Designing a minibinder against an anaerobic ribonucleotide reductase activator

Our target is the anaerobic ribonucleoside-triphosphate reductase-activating protein from Bacteroidales, or possibly one domain of it. The site is made mostly of strands and loops, and it includes a stretch near the N-terminus, an acidic patch and the C-terminal tail.

Here is the target: MNDNVNILRIIRGTTVDGPGFRTSIYFAGCRHRCPGCHNPQSWDFNAGKTMGIDEILEVIEEEDYDVTLTGGDPLYNPDFVICLADRIHSLGHNIWLYTGFTWEEILNSHALYDAVSHIDVIVDSPFVLSQRDPDLAFRGSSNQRIIDVAQSIKKGGINLWRRE

And here is the starting binder, a helical protein of 86 residues: SAFEEVINLLEEIKEKVNEKLKREARKFIKKFKSYRKEIEGTGLFEEMVEMFEKILKEGKYLKGLEEAEKRIRKWQYERFPEDYER

Modelled complex:
Amino acid sequence: MNDNVNILRIIRGTTVDGPGFRTSIYFAGCRHRCPGCHNPQSWDFNAGKTMGIDEILEVIEEEDYDVTLTGGDPLYNPDFVICLADRIHSLGHNIWLYTGFTWEEILNSHALYDAVSHIDVIVDSPFVLSQRDPDLAFRGSSNQRIIDVAQSIKKGGINLWRRE
Amino acid sequence: SAFEEVINLLEEIKEKVNEKLKREARKFIKKFKSYRKEIEGTGLFEEMVEMFEKILKEGKYLKGLEEAEKRIRKWQYERFPEDYER
Repeated sequence: MNDNVNILRIIRGTTVDGPGFRTSIYFAGCRHRCPGCHNPQSWDFNAGKTMGIDEILEVIEEEDYDVTLTGGDPLYNPDFVICLADRIHSLGHNIWLYTGFTWEEILNSHALYDAVSHIDVIVDSPFVLSQRDPDLAFRGSSNQRIIDVAQSIKKGGINLWRRE
Repeated sequence: SAFEEVINLLEEIKEKVNEKLKREARKFIKKFKSYRKEIEGTGLFEEMVEMFEKILKEGKYLKGLEEAEKRIRKWQYERFPEDYER
């Protein structure tokens, strides 16, 4: 397993990447190449700074917020995501993950499914510029779905996340 | 100051809510303390005082904290657009 990944940045106390204040961890690398992507620099897997799990956890422990994994696409590092997610859950934090893969694509890949099964909520699907809607909470375009992972696995179909 | 008022109001909200919402109020306090210099002078603390006073007066803690979060999201987006644009 790769013990390090490239991280573009870590944003502390964001309110735009999920409910409440979150620590958002921006992974380098994405192959989706969505037209109109706001951050095409994130496509470069070699961008950012090389970080290990312990370095990332130090930031998370300092802020004591729930966590969002985003950036490019964290699911290009599925084994790293599993290990990091387990450590974050050990600290008692909820995890959101943004991905350009669809739920359907995830179900058809052992590696993606394993990683996603360790996450509380995903925002799936690529950004689609023609469906951009700045009034949407936690989504860039209306095609994207906010999926409660545990409920969707339990019920065998997409269960959308609801804020309590 | 408006900062000190915001912190005091959030501490009062913490004492009136369940553990889940107490945790959310704690996150507001931490954010405002960490970003005090960036927020002071922008008017955001003054707006937060009004919003948190309304929460305490009306007793709608979950909805009120969600509205405060939305206001901070708008401020973060305006202040740091490259970091928060979706």

Every structure and every change in binding here is a computer prediction, with no measurement behind it. Each variant adds one mutation to the running best and is compared with it.

We begin with p.Lys27His, in the binder's second helix. The starting design cannot be placed reliably on the target, so the lysine has no contacts we can describe. The variant ranks far better and becomes the running best. His27 nestles against target Phe21, Asp64 and Tyr65 and hydrogen-bonds to the Asp64 backbone. A compact, polar ring probably suits a spot that combines aromatic side chains with exposed backbone.

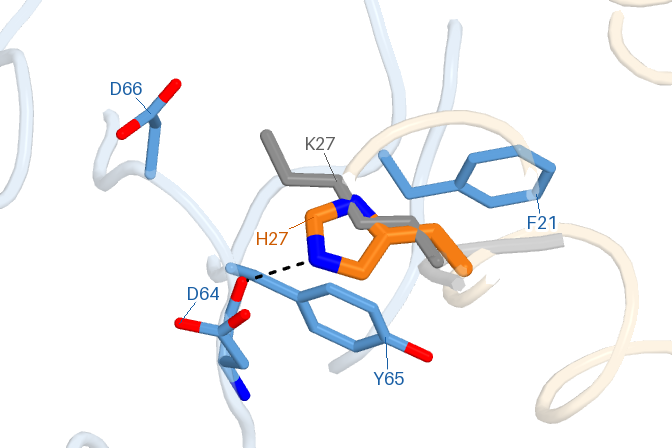
The p.Lys27His mutation, with the old side chain in gray, the new one in orange, and target Phe21, Asp64, Tyr65 and Asp66 in blue. Dashes in these pictures mark polar contacts in a single prediction; the discussion ignores those that don't recur across predictions.

In the fourth helix we have p.Arg73Lys. The arginine lies against target Thr15, Val16 and Phe138, near the like charge of Arg163. It hydrogen-bonds to the Thr15 backbone, and its own backbone bonds to that threonine too. The predicted effect is strongly negative, so arginine stays. With lysine there is no dependable binding pose, which suggests that positive charge alone is not enough.

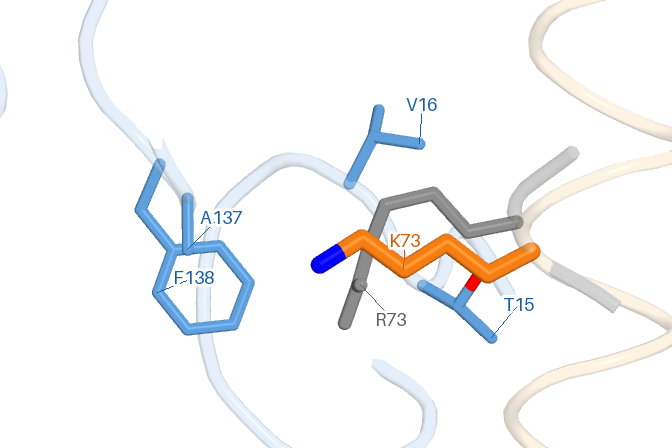
Binder p.Arg73Lys beside target Thr15, Val16, Ala137 and Phe138.

The same swap in the second helix, p.Arg26Lys, replaces an arginine that forms a salt bridge with target Asp64. It ranks about the same and is not kept. The lysine makes no lasting contact with the target, so that bridge appears dispensable.

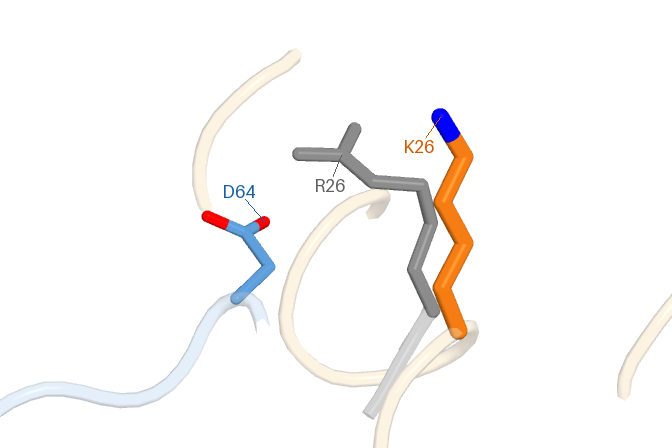
Binder p.Arg26Lys beside target Asp64.

Nearby, p.Phe28Tyr adds a hydroxyl to a ring that rests on target Phe21. Predicted affinity hardly moves, and we keep phenylalanine. Tyrosine makes the same contact, presumably through the ring they share. Binder Glu24 gains a salt bridge to target Arg163, without evident benefit.

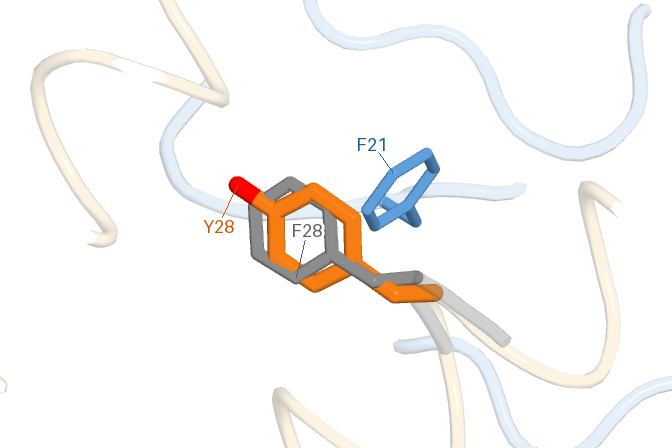
Binder p.Phe28Tyr with target Phe21.

Now take p.Arg73Pro, at the arginine that spans target Thr15, Val16 and Phe138. This is expected to reduce affinity greatly, and it is dropped. The binder can no longer be placed with confidence. Proline removes the long side chain and may also distort the helix.

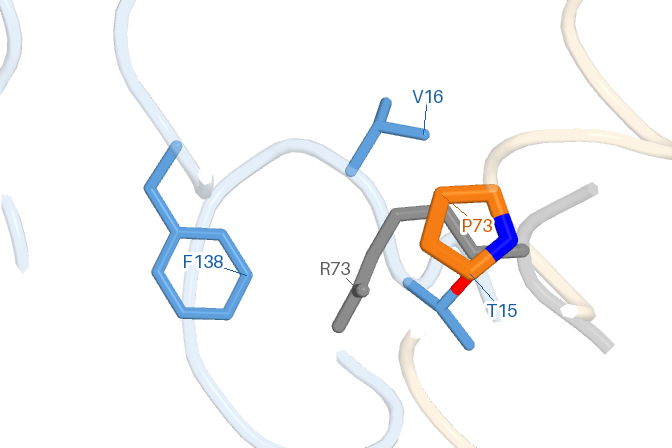
Binder p.Arg73Pro with target Thr15, Val16 and Phe138.

With p.His27Ile, a branched hydrocarbon replaces the ring that touches target Phe21, Asp64 and Tyr65. The variant ranks far worse, and histidine remains. No reliable pose emerges. Isoleucine, like the original lysine, lacks a flat polar ring, which may be what this spot needs.

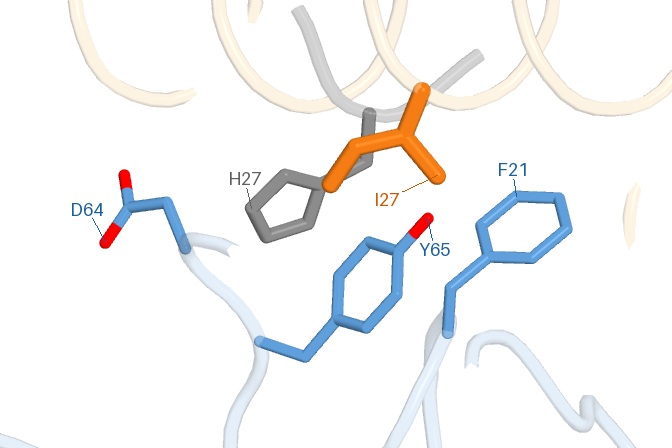
Binder p.His27Ile among target Phe21, Asp64 and Tyr65.

The mutation p.Arg73His puts that ring where arginine meets target Thr15, Val16 and Phe138. Its predicted effect is large and negative, leaving the running best as it was. Again the pose is uncertain. Histidine is shorter and usually neutral, and it probably cannot reproduce arginine's reach.

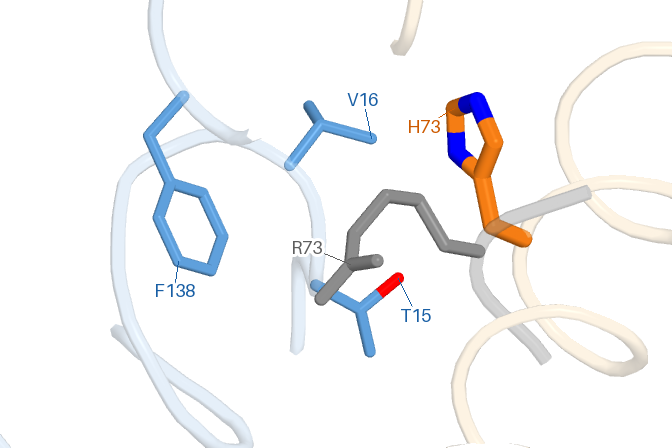
Binder p.Arg73His near target Thr15, Val16 and Phe138.

Next comes a charge reversal in the fourth helix, p.Glu66Arg. The glutamate leans on target Arg163 and forms a salt bridge with it. The mutation is expected to enhance affinity greatly, and it joins His27 in the running best. Arg66 still lies along Arg163, despite their like charges, and hydrogen-bonds to the backbone of target Glu164. Farther off, the backbone of binder Asp83 gains a hydrogen bond to target Arg9. These bonds may outweigh the lost bridge, though charge pairing alone would suggest the opposite result.

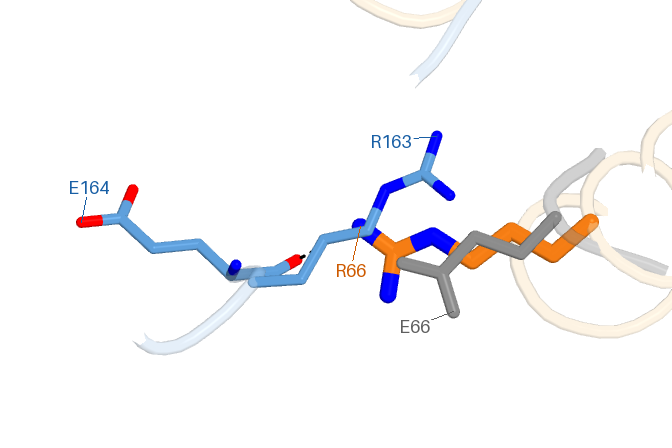
Binder p.Glu66Arg with target Arg163 and Glu164.

Back in the second helix, p.Lys31Phe replaces a lysine that touches target Phe21 and hydrogen-bonds to the backbones of Arg12 and Gly13. This variant ranks far better, and we carry it forward. Phe31 keeps only the Phe21 contact, but other binder residues gain: Tyr35 bonds to the target's Arg12 backbone, Ile72 meets Phe21, and Asp83 forms a salt bridge with Arg9. The likely explanation is that hydrophobic packing around Phe21 seats the whole binder better.

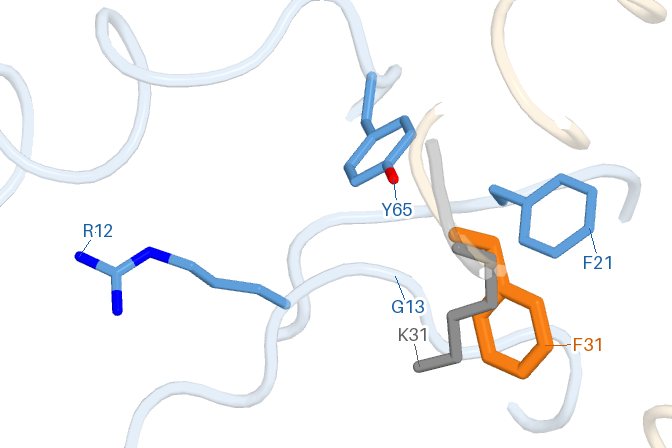
Binder p.Lys31Phe with target Arg12, Gly13, Phe21 and Tyr65.

Then p.Phe31Tyr adds a hydroxyl to this new ring against target Phe21. The predicted effect is neutral, so Phe31 stays. Tyrosine touches target Gly13 as well as Phe21, and its backbone hydrogen-bonds to Tyr65. The aromatic ring seems to be what counts.

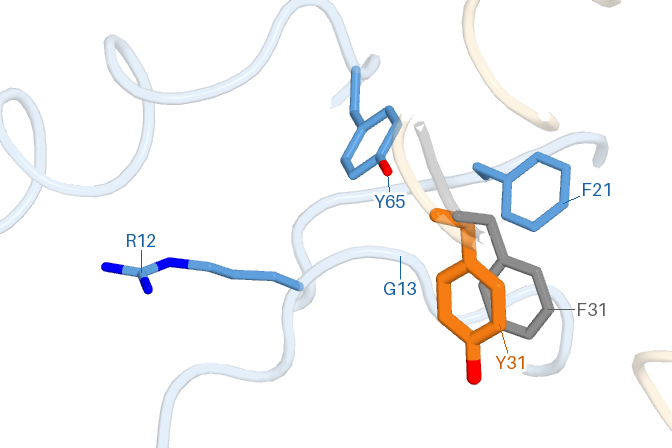
Binder p.Phe31Tyr with target Arg12, Gly13, Phe21 and Tyr65.

In the binder's C-terminal loop, p.Asp83Asn removes a charge. The aspartate contacts target Ile11 and holds Arg9 through a salt bridge and a hydrogen bond from its own backbone. The ranking is essentially unchanged, and aspartate is retained. Asparagine preserves all of this except the bridge, which therefore seems to contribute little.

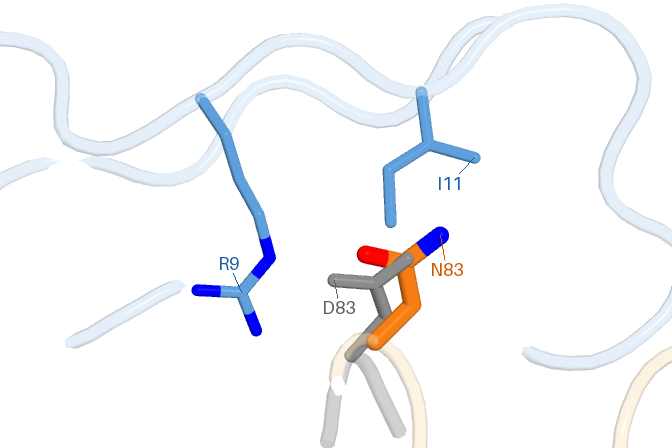
Binder p.Asp83Asn beside target Arg9 and Ile11.

With p.Asp83Leu, the same neighbor of target Arg9 and Ile11 turns hydrophobic. It too ranks about level and is not adopted. Leucine only grazes target Arg9, Ile11 and Tyr26. Meanwhile, binder Lys30 gains contact with target Glu63, and binder Arg86 loses contact with target Tyr98. Position 83 looks tolerant.

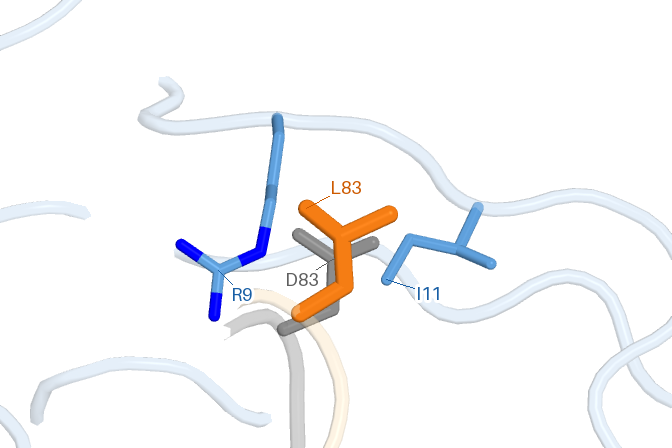
Binder p.Asp83Leu beside target Arg9 and Ile11.

Consider p.Arg73Ile, which offers target Thr15, Val16 and Phe138 a purely hydrophobic partner in place of the arginine they touch. It is expected to reduce affinity sharply and is set aside. Isoleucine reaches only Thr15. Binder Glu69 also loses its packing against target Thr15 and Gly20, and binder Asp83 its backbone bond to target Arg9. Together, the substitutions at 73 suggest a need for both arginine's length and its flat, hydrogen-bonding tip.

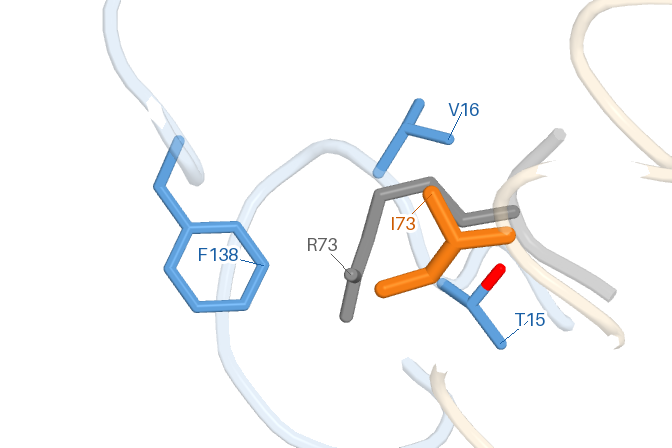
Binder p.Arg73Ile with target Thr15, Val16 and Phe138.

One helical turn away, p.Glu69Asp shortens a side chain by one carbon. The glutamate fits against target Thr15 and Gly20, hydrogen-bonds to the Gly20 backbone and forms a salt bridge with Arg163. The variant ranks far worse, so glutamate stays. Aspartate keeps only the bridge. Binder Arg73 also loses its bond to the target's Thr15 backbone, and binder Tyr77 comes away from target Val16. The charge survives, but apparently the reach falls short.

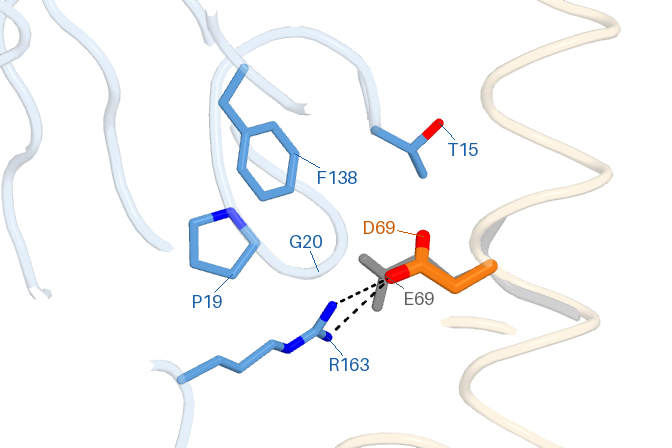
Binder p.Glu69Asp with target Thr15, Pro19, Gly20, Phe138 and Arg163.

In the same helix, p.Ile72Gln makes a neighbor of target Phe21 polar. The predicted effect is strongly negative, and the mutation is discarded. Glutamine touches target Phe21 and Thr15 and hydrogen-bonds to the latter, while binder Gln76 gains contact with target Thr14. Yet binder Tyr35 loses its bond to target Arg12, binder Glu69 its packing with target Gly20, and binder Arg73 the bond from its backbone to target Thr15. A polar group in this hydrophobic cluster may unsettle the surrounding fit.

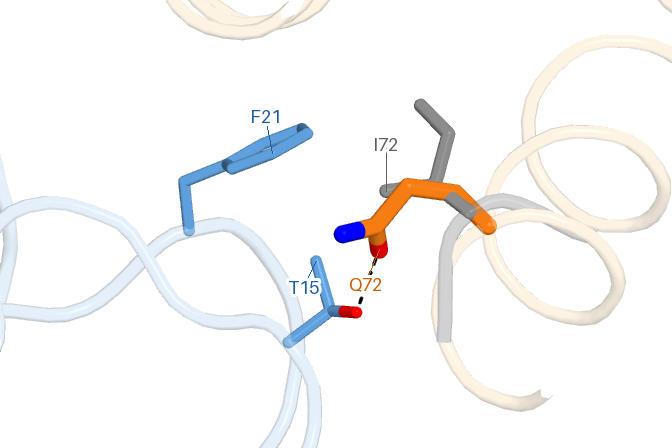
Binder p.Ile72Gln near target Thr15 and Phe21.

The mutation p.Glu69Asn shortens and neutralizes the glutamate that engages target Thr15, Gly20 and Arg163. It ranks far worse and is not carried forward. Asparagine retains the packing and the bond to the Gly20 backbone, but the salt bridge goes, as does the hydrogen bond from binder Tyr84 to target Thr14. Alongside the aspartate result, this suggests that position 69 needs length and negative charge together.

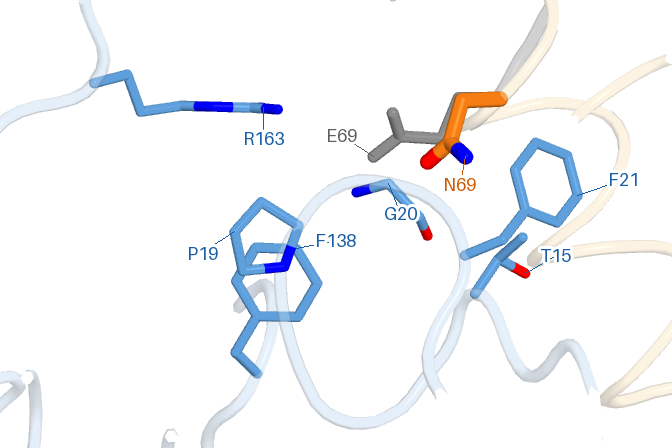
Binder p.Glu69Asn with target Thr15, Pro19, Gly20, Phe21, Phe138 and Arg163.

The best design overall carries p.Lys27His, p.Lys31Phe and p.Glu66Arg. It ranks far better than the start, and its interface is predicted with confidence.

Its sequence is: SAFEEVINLLEEIKEKVNEKLKREARHFIKFFKSYRKEIEGTGLFEEMVEMFEKILKEGKYLKGLREAEKRIRKWQYERFPEDYER

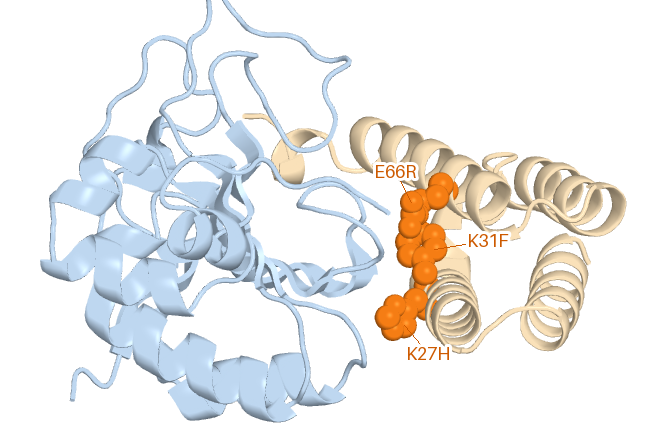
The final complex, with the target in pale blue, the binder in pale orange, and the side chains that differ from the start as orange spheres.

So what does this target want? The predictions favor a binder that surrounds target Phe21 with aromatic rings at positions 28 and 31, either phenylalanine or tyrosine, and a nonpolar isoleucine at 72. They favor histidine at 27, joining that cluster to the target's Asp64 backbone. Along the target loop from Thr15 to Gly20 they favor glutamate at 69 and arginine at 73, with another arginine at 66 reaching the target's tail.

The salt bridges from binder positions 26 and 83 appear optional. The changes to avoid, on these predictions, are lysine or isoleucine at 27, a shorter side chain at 69 whether charged or not, a polar glutamine at 72, and replacing the arginine at 73, even with something as similar as lysine.